Target, an acetyltransferase (GNAT) family protein: MALQLIDYQHQYQPYFEKLNKAWLEKYFTVEPLDKWVLENPEEALLQHGGKIYFVTLNGAIVGTVALRFIEDGVYEMTKMAVDFNCHGAGAGQFLCQSAIDKAREMGMEKLMLWSNRVLENAIHIYRKLGFIEVPVVKGAYGRADIQMEINFK

Starting minibinder: QDLLRSLRNFEYFPPEMQREMRRIIEELERRGASEREIMRAVHEYWLRSTGDYYRAYRRRRSSR

All structures and binding effects described here are computational predictions rather than measurements.

## Candidate 1: R40V

With R40V, predicted affinity for the target falls sharply. In the starting design, which is the initial reference, Arg40 of the binder's third helix lies against target Trp36 and forms a salt bridge with target Glu43. The mutant cannot be placed on the target with confidence, so its contacts are unknown. Valine probably lacks both the reach and the charge this site favors.

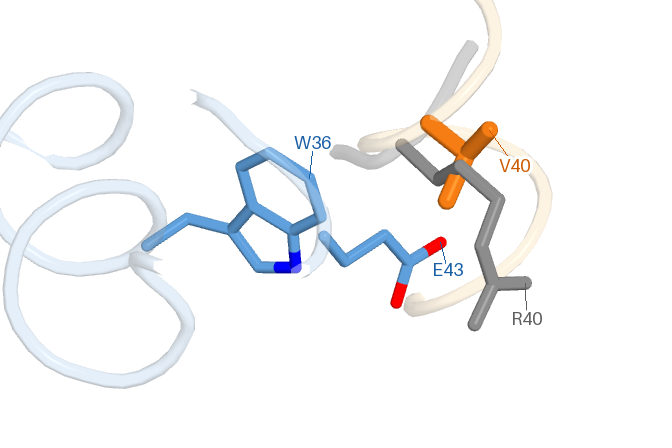
R40V near target Trp36 and Glu43, with the old side chain in gray, the new one in orange and target residues in blue. Here and below, any dashes link polar atoms that lie close in one sampled model; the text goes by what most predictions agree on, which may be fewer bonds.

## Candidate 2: M39P

The binder with M39P is expected to bind far less avidly than the reference. Met39, also in helix 3, rests on a hydrophobic patch formed by target Pro32, Leu33 and Trp36. Again, no reliable complex emerges. Proline removes the long nonpolar side chain and cannot donate a backbone hydrogen bond, so lost packing and a distorted helix are both plausible causes.

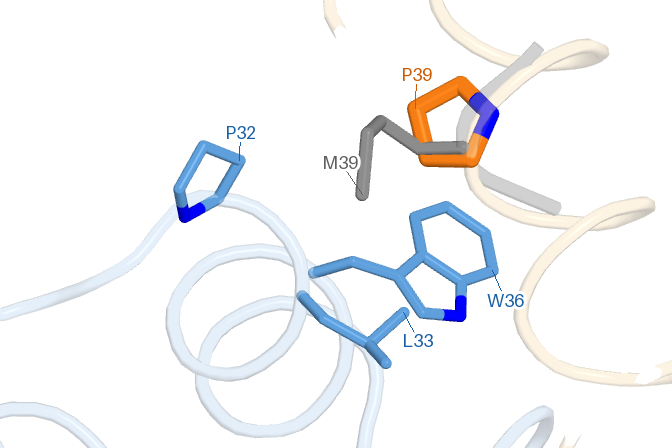
M39P with target Pro32, Leu33 and Trp36.

## Candidate 3: T50Q + Y54I

For T50Q + Y54I, the predicted effect on binding is roughly neutral. In helix 3, Gln50 keeps the hydrogen bond that Thr50 makes to target Arg68. Ile54 exchanges the tyrosine's contacts with target Glu71, Val74, Lys110 and Met112 for target Trp114 and Val137. Binder Pro14 leaves target Gly139, and binder Trp46 loses its hydrogen bond to the backbone of target Ala140. The new packing may offset these losses, but neither mutation is retained.

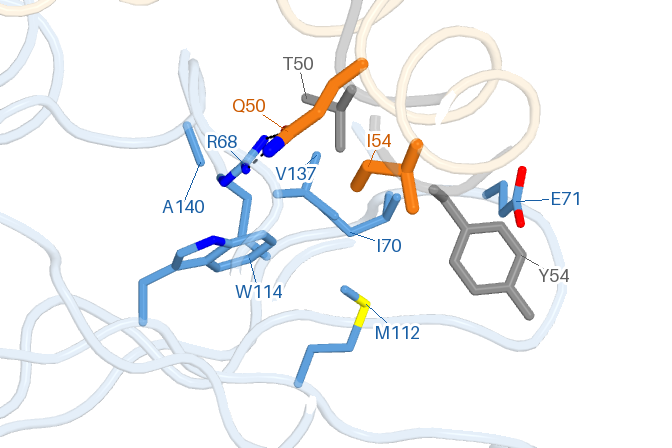
T50Q + Y54I with target residues including Arg68, Glu71, Met112, Trp114 and Val137.

## Candidate 4: R40E

The R40E variant is predicted to be a weaker binder than the reference. Glu40 still contacts target Trp36, but places a negative charge beside target Glu43, where arginine forms a salt bridge. Binder Asn9 gains a hydrogen bond to target Glu31, while binder Leu3 and Thr50 lose contacts. Together with R40V, this suggests that position 40 benefits from a positive charge.

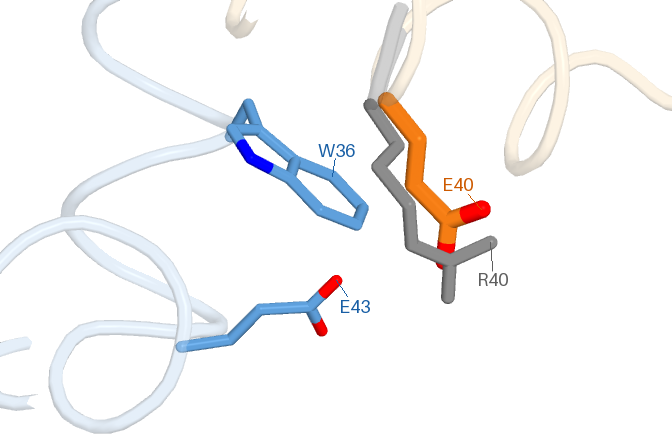
R40E beside target Trp36 and Glu43.

## Candidate 5: W46E

With W46E, computed affinity declines. Trp46, in helix 3, contacts target Leu33, Arg68, Ala140 and Tyr141 and hydrogen-bonds to the Ala140 backbone. Glu46 offers only a salt bridge with Arg68, and binder Thr50 loses its hydrogen bond to that same arginine. The ion pair apparently cannot replace the broad surface of the indole ring.

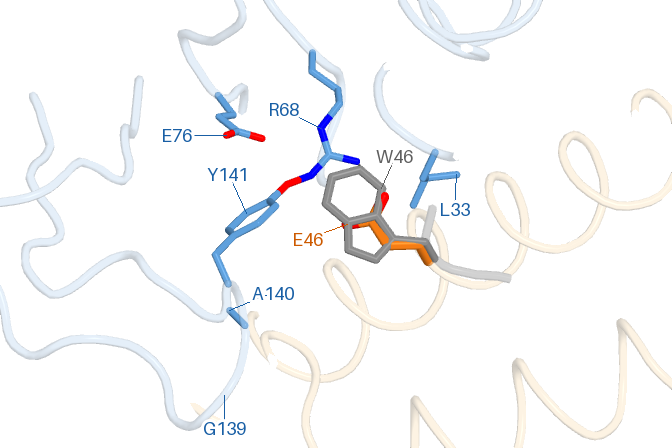
W46E among target residues including Leu33, Arg68, Ala140 and Tyr141.

## Candidate 6: T50D + Y53M

The binder with T50D + Y53M is expected to bind about as avidly as the reference. Asp50 turns the hydrogen bond with target Arg68 into a salt bridge. One helical turn away, Met53 gives up the tyrosine's packing against target Val137 and only grazes target Lys138. Binder Trp46 also loses its backbone hydrogen bond to the target. Gains and losses may cancel, and the reference is unchanged.

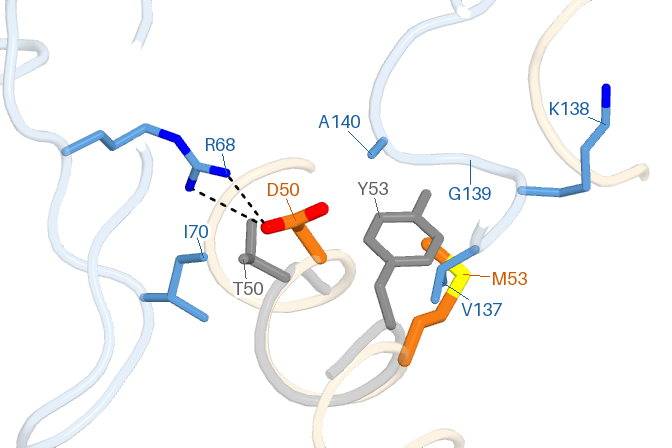
T50D + Y53M with target Arg68, Ile70 and the loop from Val137 to Ala140.

## Candidate 7: P14S

For P14S, the binding prediction is unfavorable. Pro14, in the loop after the binder's first helix, sits against target Gly139. Serine makes only slight contact there, and binder Leu3 loses its contact with target Pro32. The proline ring may both supply a nonpolar surface and hold the loop in shape.

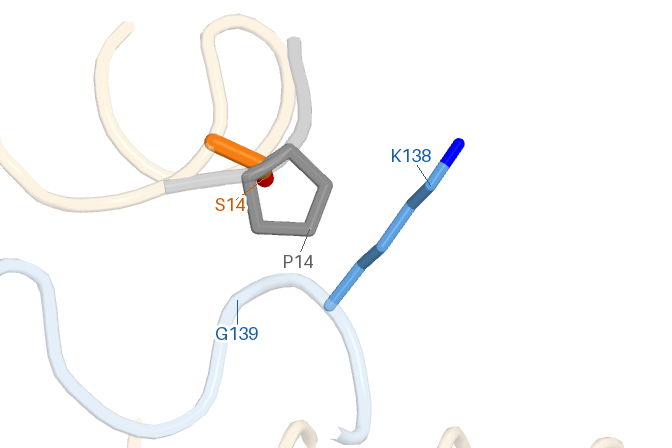
P14S next to target Lys138 and Gly139.

## Candidate 8: Y57W

The Y57W variant is predicted to be a stronger binder than the reference. Tyr57, late in helix 3, contacts target Val137. Tryptophan keeps this contact and extends to target Pro135, so its larger ring probably covers more of this nonpolar stretch of loop. This candidate becomes the reference.

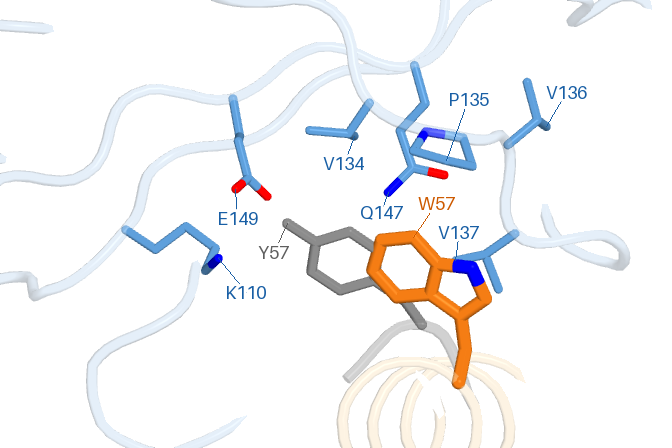
Y57W with target residues including Val134, Pro135 and Val137.

## Candidate 9: L7V + M17H

With L7V + M17H, predicted affinity drops. Leu7, in helix 1, rests against target Pro32, and Met17, in helix 2, brushes target Gly139. Neither replacement maintains a consistent contact with the target. Valine may be too short and histidine too polar, but their contributions cannot be separated.

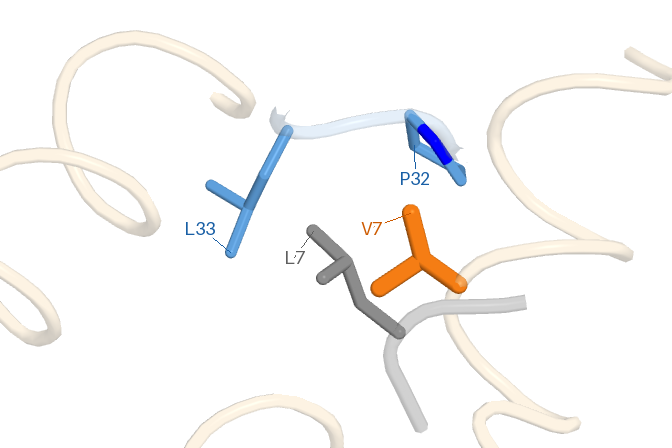
L7V near target Pro32 and Leu33.

## Candidate 10: L47I

The binder with L47I is expected to bind more avidly than the reference. Both leucine and isoleucine contact target His48, so the local contacts do not explain the gain. Farther along helix 3, binder Trp57 acquires a hydrogen bond to the backbone of target Pro135, and binder Arg61 reaches target Val134, which could reflect a subtle reseating of the helix. L47I joins Y57W in the reference.

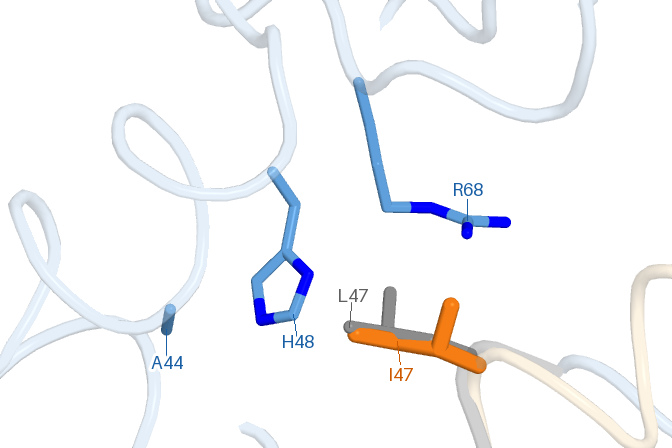
L47I with target Ala44, His48 and Arg68.

## Candidate 11: W46Y + Y53Q

For W46Y + Y53Q, the computed effect on binding is unfavorable. Tyr46 retains only target Leu33, losing the tryptophan's contacts with target Arg68, Ala140 and Tyr141, including the backbone hydrogen bond. Gln53, like the tyrosine it replaces, only skims the target loop around Val137 and Lys138. Given the result for W46E, loss of the tryptophan is the likelier cause, although this pair does not isolate it.

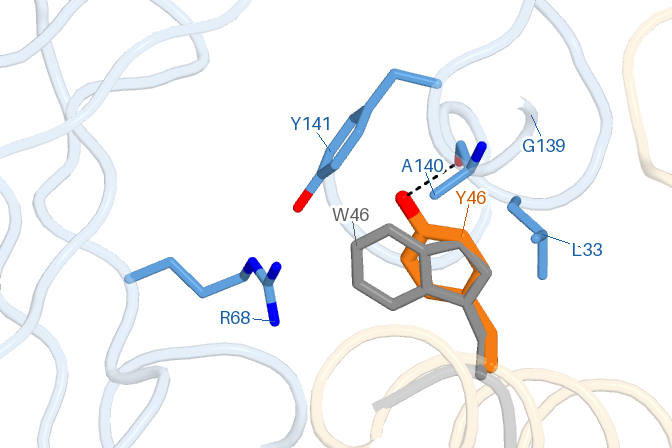
W46Y with target Leu33, Arg68, Gly139, Ala140 and Tyr141.

## Candidate 12: T50E

The T50E variant is predicted to be a weaker binder than the reference, in which Thr50 now lies against target Ala140. Glu50 trades this contact for a salt bridge with target Arg68. Elsewhere, binder Arg36 loses a salt bridge with target Glu43, and binder Leu3 and Met17 lose target Lys35 and Gly139, respectively. As in the candidate containing T50D, pairing with Arg68 brings no net gain, perhaps because it comes at the expense of other contacts.

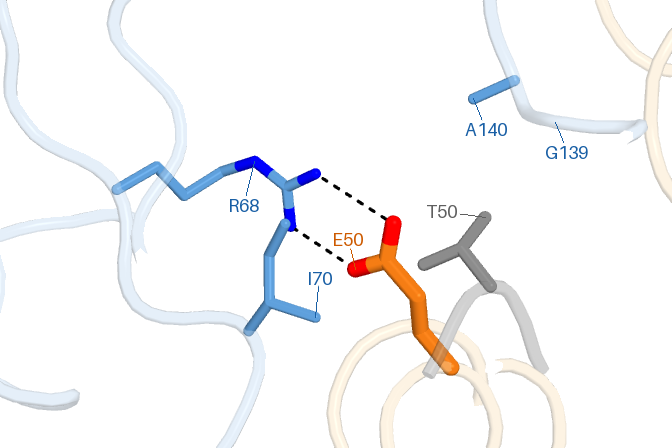
T50E with target Arg68, Ile70, Gly139 and Ala140.

## Candidate 13: H43W

With H43W, modelled affinity decreases. His43, in the middle of helix 3, fits against target Leu33, Trp36, Val37 and Ala44. Tryptophan keeps these contacts, reaches target Arg68 and hydrogen-bonds to the Ala44 backbone. However, binder Met17 leaves target Gly139, and binder Tyr54 loses a hydrogen bond to target Lys110. The local contacts do not explain the decline, though the larger ring may shift the binder.

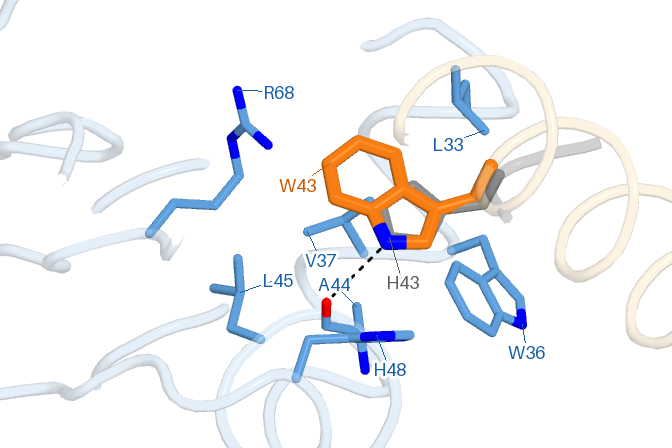
H43W among target residues including Leu33, Trp36, Val37, Ala44 and Arg68.

## Candidate 14: Y12G + Y53Q

The binder with Y12G + Y53Q is expected to bind more avidly than the reference. Tyr12, in the binder's first loop, hydrogen-bonds to target Glu31 and contacts target Gly142, whereas glycine keeps only a faint contact with Gly142. Gln53 lightly touches target Gly139 and Ala140 as well as Val137 and Lys138. These contacts do not account for the gain. Glycine might let the loop settle differently, but neither mutation is tested alone. Both enter the reference.

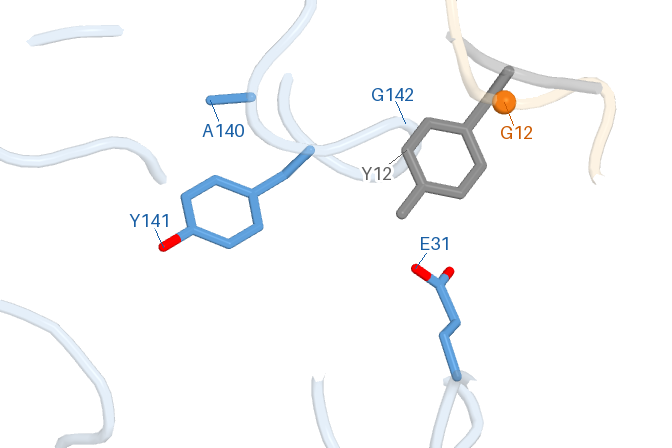
Y12G with target Glu31, Ala140, Tyr141 and Gly142.

## Candidate 15: S6Y

For S6Y, the binding prediction is essentially neutral. Ser6, in helix 1, only grazes target Pro32. Tyrosine spreads across target Val30, Glu31 and Pro32 and hydrogen-bonds to the Val30 backbone, while binder His43 loses contact with target Leu33. That loss may offset the added surface, and the mutation is not carried forward.

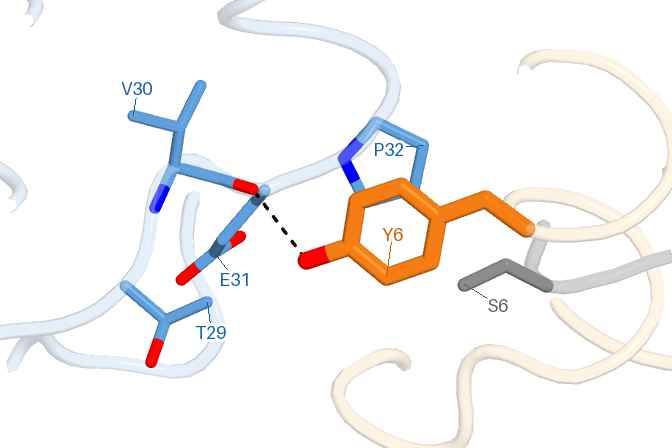
S6Y with target Thr29, Val30, Glu31 and Pro32.

## Candidate 16: H43W + R61Y

The H43W + R61Y variant is predicted to bind much like the reference. Trp43 again adds a contact with target Arg68 and a hydrogen bond to the backbone of target Ala44. Near the binder's C-terminus, Tyr61 rests against target Pro135 and removes the positive charge that Arg61 places near target Lys110. This may compensate for a cost of H43W, but the reference has changed since that mutation was tested alone. Neither mutation is retained.

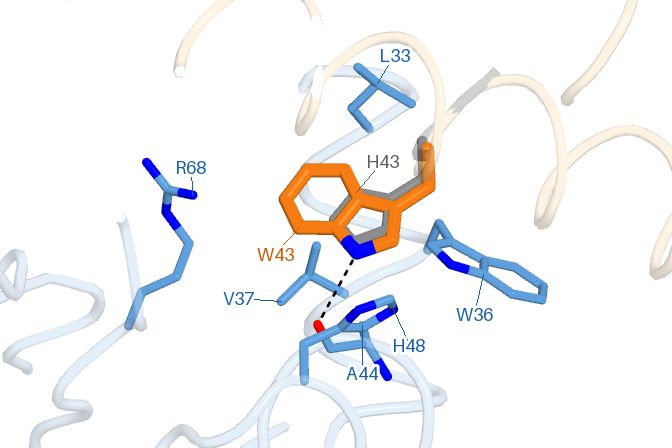
H43W with target Leu33, Trp36, Val37, Ala44, His48 and Arg68.

## Final design and target preferences

The best design is candidate 14, which carries Y12G + L47I + Y53Q + Y57W. It has a confidently modelled interface and is predicted to bind far better than the starting design.

Final sequence: QDLLRSLRNFEGFPPEMQREMRRIIEELERRGASEREIMRAVHEYWIRSTGDQYRAWRRRRSSR

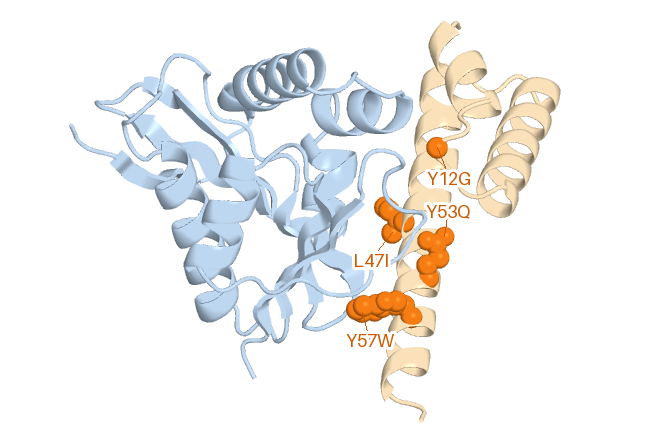
The final complex, with the target in pale blue, the binder in pale orange and the side chains that differ from the start as orange spheres.

The predictions favor an interface carried mainly by the binder's third helix. Binder Met39 and His43 cover the hydrophobic patch around target Leu33 and Trp36, and position 40 favors a long, positive side chain beside target Glu43. Tryptophan is preferred at binder position 46, between target Leu33 and Ala140, and at 57, along target Val134, Pro135 and Val137. Isoleucine is favored over leucine at binder position 47, against target His48. Outside this helix, the predictions support keeping binder Pro14 and the nonpolar pair Leu7 and Met17. Gly12 and Gln53 are supported only in combination.

The predictions disfavor proline at binder position 39, valine or glutamate at 40, and glutamate at 46 or 50, even though the latter substitutions form salt bridges with target Arg68. Extra bulk at binder positions 6 and 43 adds contacts without improving predicted binding, so a new interaction is best judged together with what the rest of the interface loses.